# Substitutions in a nanobody designed against a Cellvibrionaceae acylphosphatase

Target acylphosphatase: MEIKKGWVSGRVQGVGFRYFTQQTAESLGLEGYAKNLSDGRVEVLLSGPSSRITEAQQALTLGPELARVSSVEWMDVDAESAMAGFRIL

Starting nanobody: EVQLVESGGGLVQPGGSLRLSCAASGGTSSNYVMGWFRQAPGKEREFVAAINMRRGQTAYADSVKGRFTISADNSKNTAYLQMNSLKPEDTAVYYCAKRSLGSYKDWGQGTLVTVSS

Structure prediction before any mutation:
């Protein structure tokens, strides 16, 4: 079980990106959140098995139909508070 | 209804190359993601590569970056996986799949790739 936090850049707000991230995470059994940032990025937290997180990361690189992802940065995070489900923020 | 047919698998020596094809039929939109996955005996399926068929944007697993290239030919509704510098650990059944709304729901039958001396 791992926790990774990411920042997605590009045309990623107002295009269904957070909903896409939620659907991706739920289909993989991952918990976390997707949050719009004031600078236009989307912050994503993914918690779960490392193989499932890796699959989700690859999906986010492509994004949903209307999004145009220019880059994604990831970092490992240590002990986050327990989180139930996947939240849109 | 979308049907996915893989081809191009076979036996190859380490360091060799293969090109896999995944032809989609029955689909109505070219704006979708086609992915390649692989599963070795006794292991879980793992992601290999994906491409947005219309826009050409790609994603790769770290284990294949620099060796594998995914591409698309929209006129044929076909995705290709060029596999170079093959290693024994690349041995697996390779599946193509179409992604719908964040998950891969349509899958091909698989094509076997064996990398061995």
């Amino acid at each position: 079980m791992e926790i990774k936090k990411g920042w997605v850049s590009g045309r990623v707000q107002g295009v269904g990106f957070r909903y896409f991230t939620q659907q991706t995470a739920e289909s993989l059994g991952l918990e976390g959140y997707a949050k719009n940032l004031s600078d236009g990025r989307v912050e994503v937290l993914l918690s779960g098995p490392s193989s499932r997180i890796t699959e989700a990361q690859q999906a986010l690189t492509l994004g949903p139909e209307l999004a145009r992802v220019s880059s994604v940065e990831w970092m490992d995070v240590d002990a986050e508070s327990a989180m139930a489900g996947f939240r849109i923020l | 209804e979308v049907q996915l047919v893989e081809s191009g698998g076979g036996l190859v020596q380490p360091g060799g190359s293969l090109r896999l094809s995944c032809a989609a039929s029955g689909g109505t939109s070219s704006n979708y993601v086609m992915g390649w996955f692989r599963q070795a005996p006794g292991k879980e399926r793992e992601f290999v590569a994906a491409i947005n068929m219309r826009r050409g944007q790609t994603a790769y697993a770290d284990s294949v970056k620099g060796r594998f290239t995914i591409s698309a030919d929209n006129s044929k509704n076909t995705a290709y996986l060029q596999m170079n510098s093959l290693k024994p650990e690349d041995t697996a059944v390779y599946y193509c799949a179409k992604r719908s709304l964040g998950s891969y729901k349509d899958w091909g039958q698989g094509t076997l790739v064996t990398v061995s001396s």

Numbering is sequential along each chain, with no antibody scheme applied. The site spans helical target residues from Tyr19 to Leu28 and from Arg52 to Leu62, plus the loop from Gly63 to Val69.

At the start, the binder's CDR2 lies against target Thr61, Leu62 and that loop. CDR1 meets target Leu62 and Glu65, and CDR3 reaches Phe20 and Gly63. In the binder's framework, Glu44 and Arg45 form salt bridges with target Arg52 and Glu55, respectively, and Phe47 rests on target Gln58.

Every structure and binding outcome here comes from computation rather than experiment. Each mutant is built on, and compared with, the working design, meaning the best so far.

## Arg99Asp and Leu101Ile

In the Arg99Asp/Leu101Ile mutant, the binder's hold on the target is predicted to be weaker. In CDR3, Arg99 packs against target Phe20 and hydrogen-bonds to the Gly63 backbone, while Leu101 only grazes Tyr19 and Gln23. The mutant cannot be placed reliably. Aspartate lacks arginine's reach and donor groups, a plausible cause, though either substitution could be responsible.

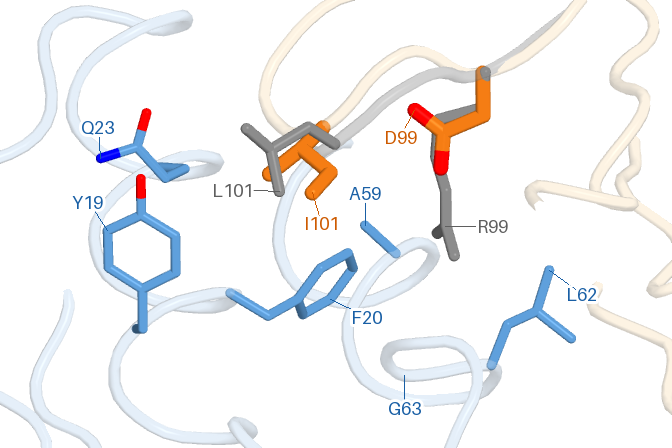
Arg99Asp and Leu101Ile laid onto the earlier pose near target Tyr19, Phe20, Gln23 and Gly63, with old side chains gray, new ones orange and target residues blue. These views use one predicted model apiece and draw its polar contacts as dashes; the text goes by what most predictions agree on, which may be fewer bonds.

## Val33Trp

Carrying Val33Trp, the binder is expected to attach less firmly. Val33, in CDR1, sits against target Leu62. With tryptophan no dependable pose emerges, perhaps because the indole is too bulky for that space.

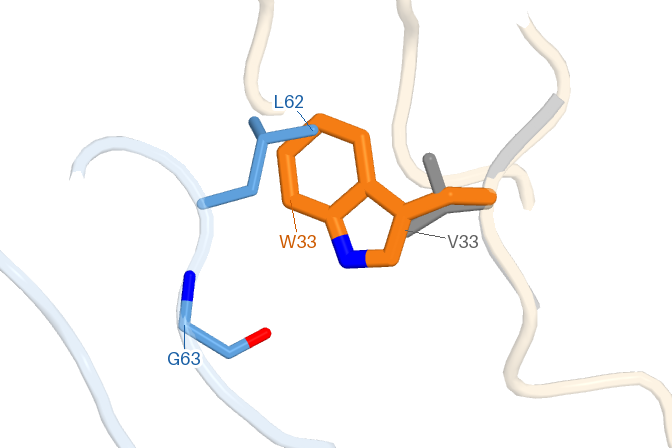
Val33Trp laid onto the earlier pose beside target Leu62 and Gly63.

## Ala50Val

Per the model, binding after Ala50Val moves downward. Ala50, in CDR2, just brushes target Leu62, and the valine mutant's placement is uncertain. A light contact may not mean there is room for a branched side chain.

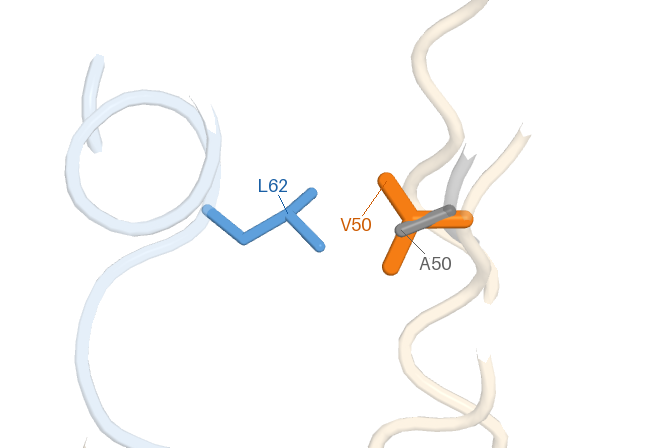
Ala50Val beside target Leu62.

## Arg54Ile and Gln57Thr

For binding, Arg54Ile with Gln57Thr is predicted to be detrimental. In CDR2, Arg54 has no lasting target contact, but Gln57 hydrogen-bonds to the target's Thr61 backbone and packs against Leu62. The mutant's pose is unreliable. Threonine may be too short to keep that bond, though its effect is not isolated.

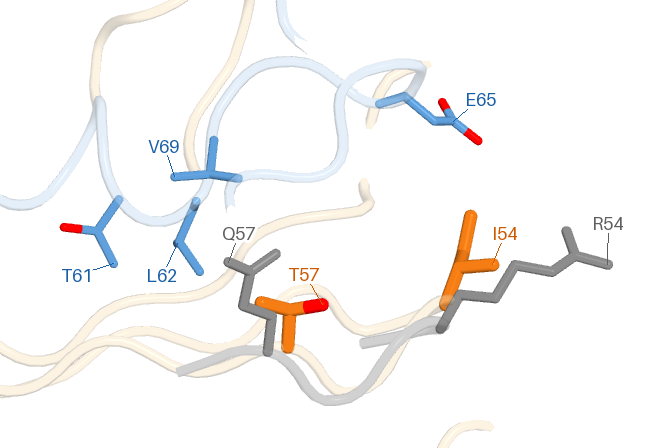
Arg54Ile and Gln57Thr with target Thr61, Leu62, Glu65 and Val69.

## Leu101Val and Ser103Ile

In the Leu101Val/Ser103Ile mutant, the computed hold on the target is weaker. Both CDR3 residues start with marginal contacts, Leu101 to target Tyr19 and Gln23, and Ser103 to target Ser27. The mutant has no trustworthy pose, and these faint contacts do not explain the loss.

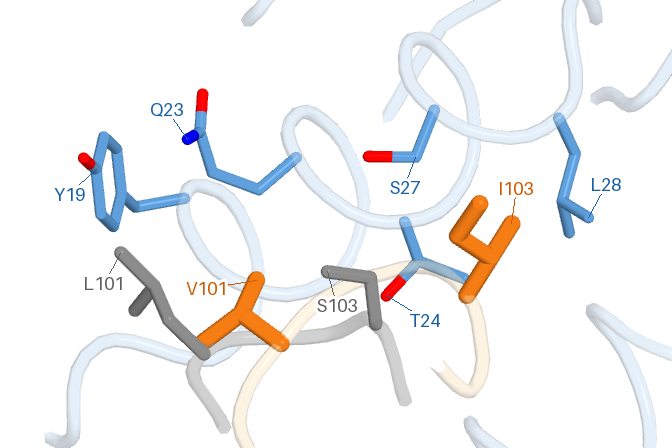
Leu101Val and Ser103Ile with target Tyr19, Gln23 and Ser27.

## Asn52Met

Carrying Asn52Met, the binder is predicted to attach more firmly. Asn52, in CDR2, makes no consistent contact, whereas methionine packs against target Leu62. A flexible, nonpolar side chain probably suits this leucine better than a short amide does. Binder Ala59 loses its contact with target Thr61, but the mutant becomes the working design.

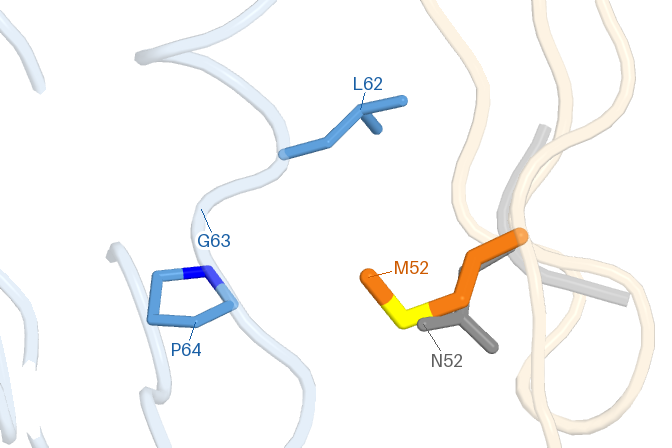
Asn52Met with target Leu62, Gly63 and Pro64.

## Arg55Leu and Gln57Val

Per the model, binding after Arg55Leu and Gln57Val moves sharply downward. In CDR2, binder Arg55 hydrogen-bonds to the target's Ala67 backbone and lies against Arg68, while Gln57 bonds to the Thr61 backbone. No convincing pose is found for the mutant. Neither new side chain can hydrogen-bond, so the pair likely removes polar anchors.

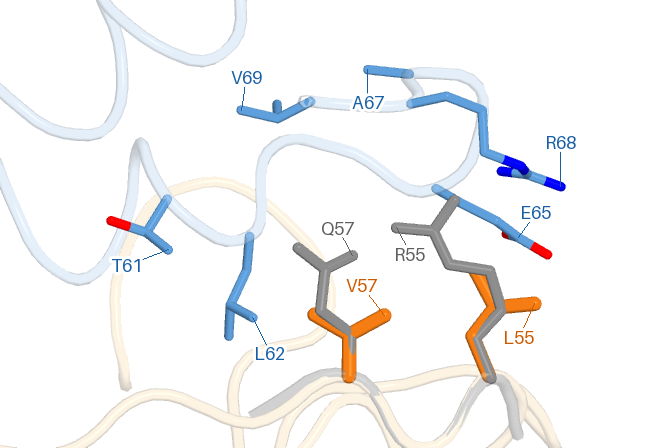
Arg55Leu and Gln57Val laid onto the earlier pose near target Thr61, Ala67 and Arg68.

## Ala59Gly

For binding, Ala59Gly is predicted to be strongly detrimental. The methyl group of binder Ala59, in CDR2, rests on target Leu62. Glycine removes that group and may also loosen the backbone, although the mutant's pose is too uncertain to show what happens.

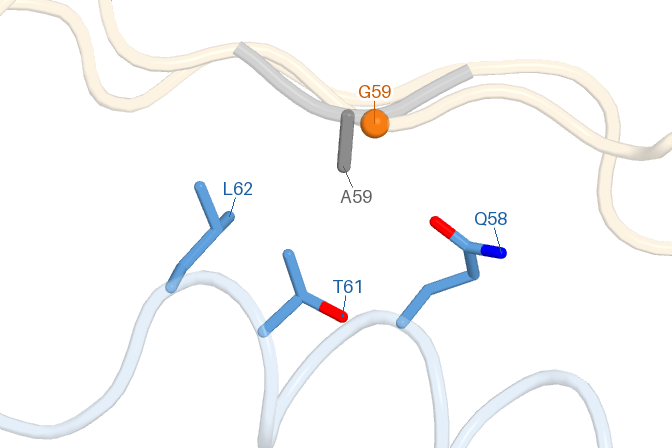
Ala59Gly with target Gln58, Thr61 and Leu62.

## Ser103Trp

In the Ser103Trp mutant, the predicted hold on the target is stronger. Where serine only skims target Ser27, tryptophan packs against Thr24, Ser27 and Leu28. The broad indole seems to cover helical surface beyond serine's reach. Binder Phe37 loses its packing against target Glu55, and binder Gly102 its backbone bond to Thr24. Trp103 joins Met52 in the working design.

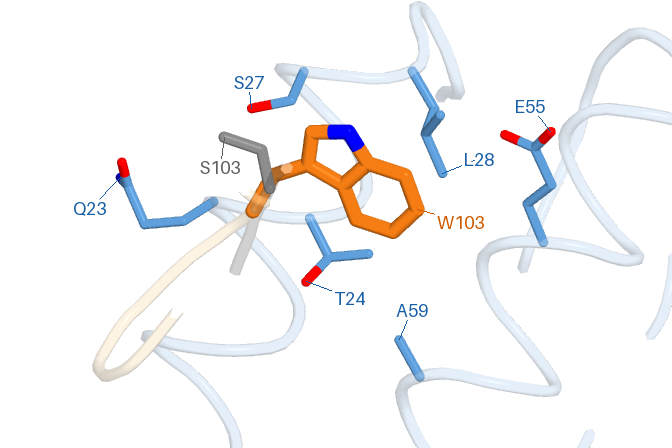
Ser103Trp with target Thr24, Ser27 and Leu28.

## Gln57Lys and Thr58Ile

Carrying Gln57Lys and Thr58Ile, the binder is expected to attach more firmly. In CDR2, Lys57 keeps glutamine's contacts with target Thr61 and Leu62 and adds a hydrogen bond to the Val69 backbone. Binder residue 58 only grazes Leu62, before and after. Lysine's longer reach to backbone carbonyls is a plausible explanation, but the substitutions are not tested separately. Both enter the working design.

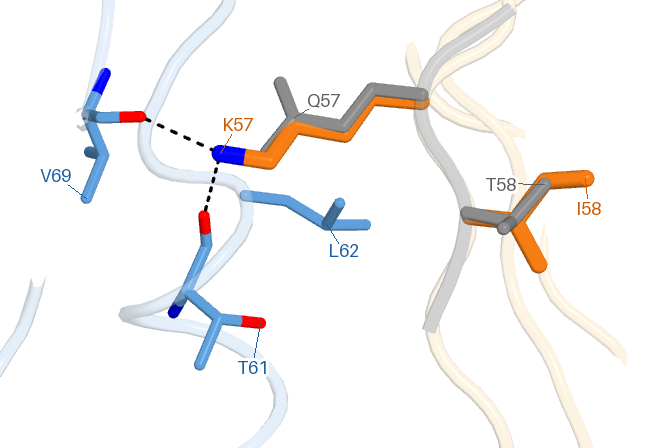
Gln57Lys and Thr58Ile with target Thr61, Leu62 and Val69.

## Lys57Met and Ser100Asn

Per the model, binding after Lys57Met and Ser100Asn drops steeply. Methionine has length but no amino group, so the bonds to target Thr61 and Val69 vanish, leaving a faint touch on Leu62. In CDR3, Asn100 loses serine's backbone-to-backbone hydrogen bond with target Glu65. Binder Phe47 and Arg55 also lose contacts, and either substitution may contribute.

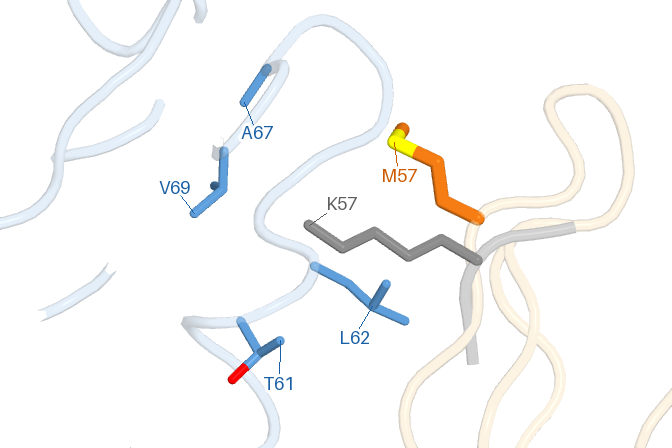
Lys57Met with target Thr61, Leu62, Ala67 and Val69.

## Arg55Gln

For binding, Arg55Gln is predicted to be very unfavorable. Binder Arg55 hydrogen-bonds to the backbones of target Glu65 and Ala67 and packs against Arg68. Glutamine keeps only the Glu65 bond, and binder Arg99 loses its bond to target Gly63. Arginine's length and multiple donors apparently outweigh any repulsion from the like-charged Arg68.

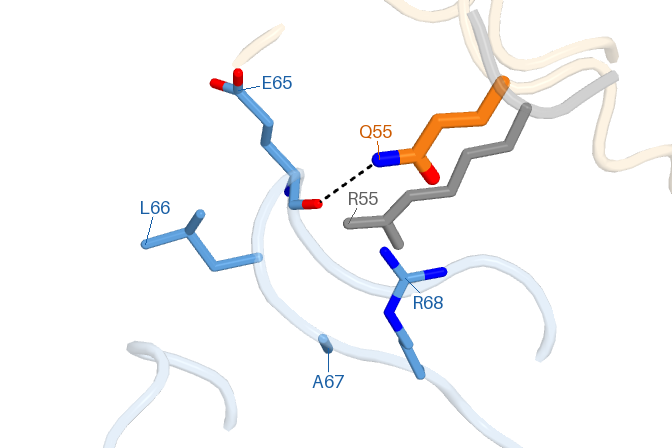
Arg55Gln with target Glu65, Ala67 and Arg68.

## Trp103Ser

In the Trp103Ser mutant, the modelled hold is much weaker. The reversion trades packing on target Thr24, Ser27 and Leu28 for a slight touch on Ser27. The salt bridge from binder Glu44 to target Arg52 also goes. Binder Val33 and Phe37 regain contacts, but these apparently cannot make up for the indole.

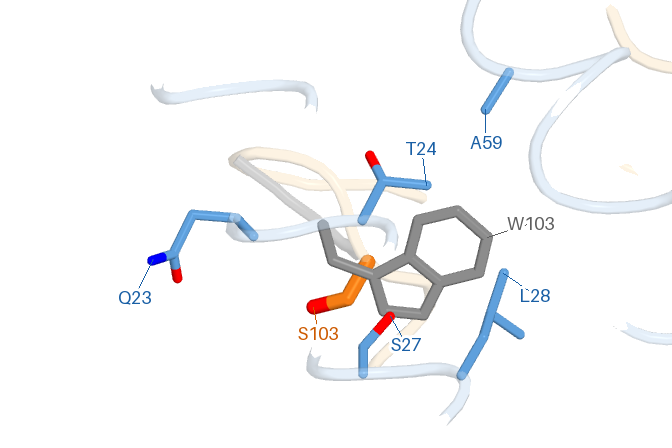
Trp103Ser with target Thr24, Ser27 and Leu28.

## Arg55Asp and Trp103Val

Carrying Arg55Asp and Trp103Val, the binder is predicted to attach far less firmly. Asp55 loses arginine's hold on the target loop, although its charge is opposite to that of target Arg68. Val103 packs against target Gln23 and Ser27 but misses Thr24 and Leu28. Both replacements may be too short, and their effects cannot be separated.

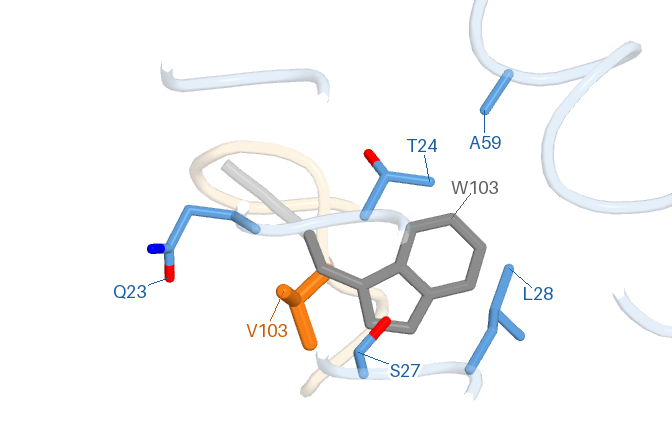
Trp103Val with target Gln23, Thr24, Ser27 and Leu28.

## Tyr32His

Per the model, binding after Tyr32His moves neither up nor down appreciably. Either ring at this CDR1 position only skirts target Glu65, which suggests a peripheral role. Binder Arg45 gains a backbone hydrogen bond to target Arg52 without evident benefit. The working design keeps Tyr32.

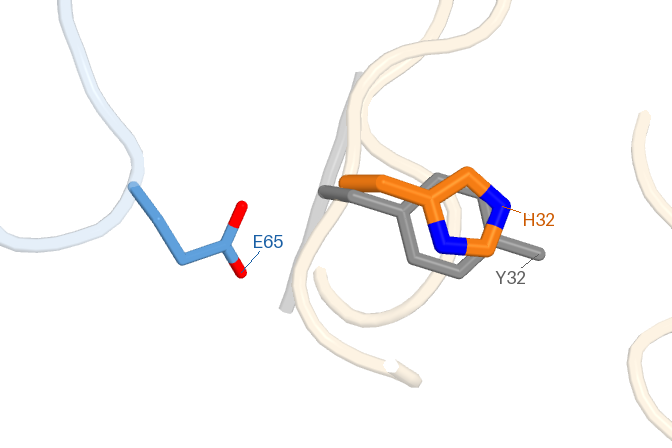
Tyr32His beside target Glu65.

## Ser100Arg and Trp103Leu

For binding, Ser100Arg with Trp103Leu is predicted to be highly detrimental. Arg100 loses the backbone bond to target Glu65 and forms no lasting salt bridge in its place. Leu103 packs only against target Gln23, leaving the patch that tryptophan covers. Binder Lys57 also loses its bond to target Thr61. Either CDR3 change could drive the decline.

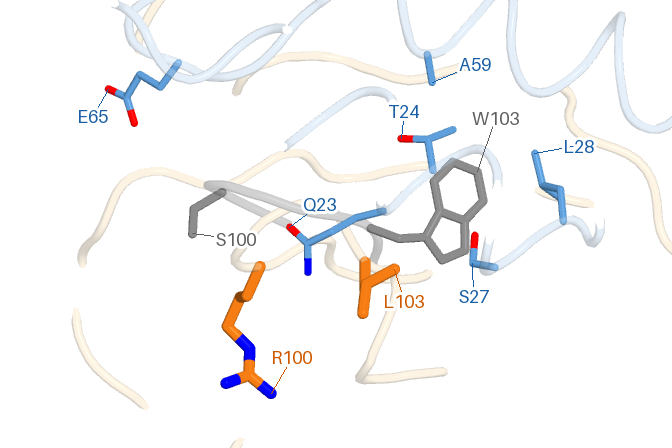
Ser100Arg and Trp103Leu with target Gln23, Thr24, Ser27, Leu28 and Glu65.

## Met52Asp

In the Met52Asp mutant, the predicted hold is far weaker. Binder Met52 lies against target Leu62, and with aspartate the complex has no credible pose. A short, charged side chain is probably a poor partner for leucine, consistent with methionine's earlier advantage over asparagine.

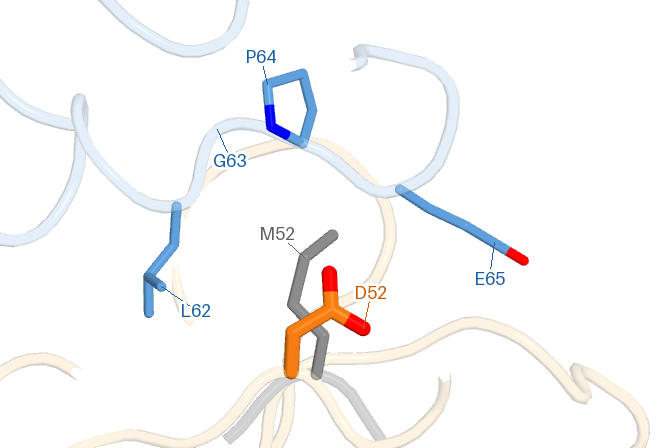
Met52Asp with target Leu62, Gly63, Pro64 and Glu65.

## Ser100Val

Carrying Ser100Val, the binder is expected to attach much less firmly. Like asparagine and arginine here, valine loses the backbone bond to target Glu65, this time as the sole substitution. Binder Phe47 also stops packing against target Glu55. All these replacements have the backbone atoms needed, so serine's small side chain may be what lets CDR3 adopt the bonding geometry.

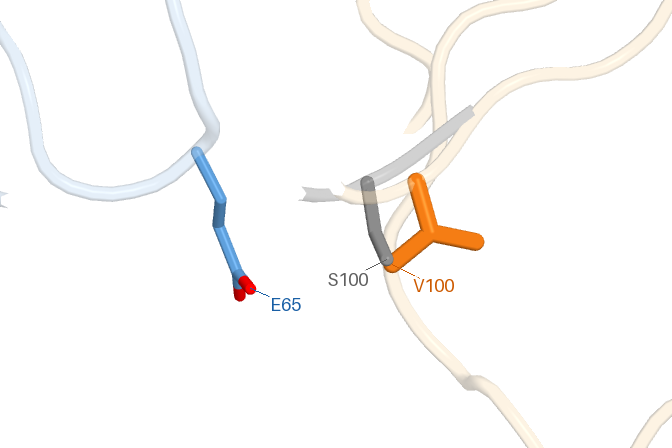
Ser100Val beside target Glu65.

## Ala59Gly with Trp103, Lys57 and Ile58 present

Per the model, binding after Ala59Gly falls markedly in this background too. Glycine keeps only a glancing contact with target Leu62, and binder Met52 loses its own packing there. The alanine methyl may therefore help organize the nonpolar cluster around that leucine.

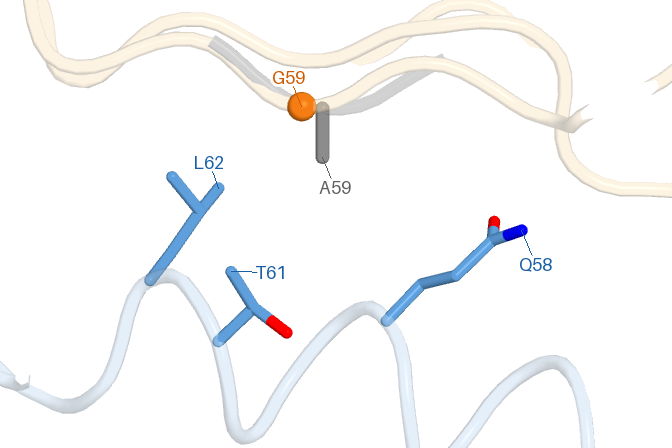
Ala59Gly with target Gln58, Thr61 and Leu62.

## The resulting design

The best design overall carries Asn52Met, Gln57Lys, Thr58Ile and Ser103Trp. It is predicted to bind far better than the starting nanobody, with moderate confidence in the modelled interface.

Final nanobody: EVQLVESGGGLVQPGGSLRLSCAASGGTSSNYVMGWFRQAPGKEREFVAAIMMRRGKIAYADSVKGRFTISADNSKNTAYLQMNSLKPEDTAVYYCAKRSLGWYKDWGQGTLVTVSS

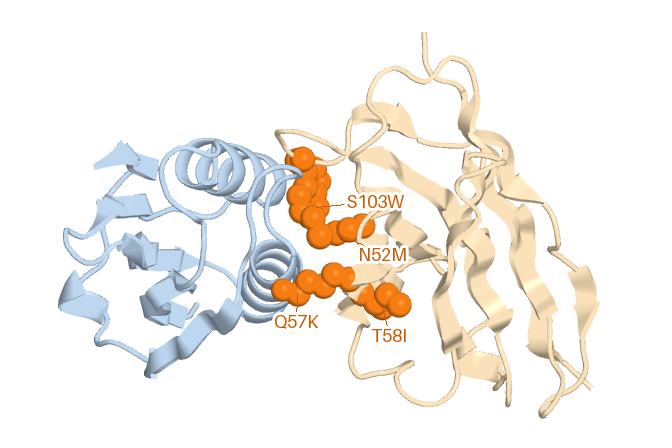
The whole final complex, target pale blue and binder pale orange, with side chains that differ from the start as orange spheres.

## What this target wants from a binder

The predictions favor well-fitted nonpolar packing in two places. Around target Leu62, they favor a flexible methionine at binder position 52 and alanine's methyl at 59. On the helix bearing target Thr24, Ser27 and Leu28, they favor a broad aromatic at binder position 103, where tryptophan clearly outperforms serine.

Along target Thr61 to Val69, the predictions favor hydrogen bonds to the backbone. Long donor side chains supply them: binder Arg55 to Glu65 and Ala67, Lys57 to Thr61 and Val69, and Arg99 to Gly63, with added packing on Phe20. The evidence is firmest for Arg55, since positions 57 and 99 change only in paired substitutions. A small serine at binder position 100 preserves the backbone pairing with target Glu65. Framework Glu44 and Phe47 complete the interface at target Arg52, Glu55 and Gln58, but are not varied.

The predictions disfavor extra bulk at binder positions 33, 50 and 100, glycine at 59, aspartate at 52, and shortening the side chains at 55 or 103. Mutants that add a charge complementary to target Arg68 or Glu65 form no lasting salt bridge there, so the predictions favor keeping the backbone bonds and close packing.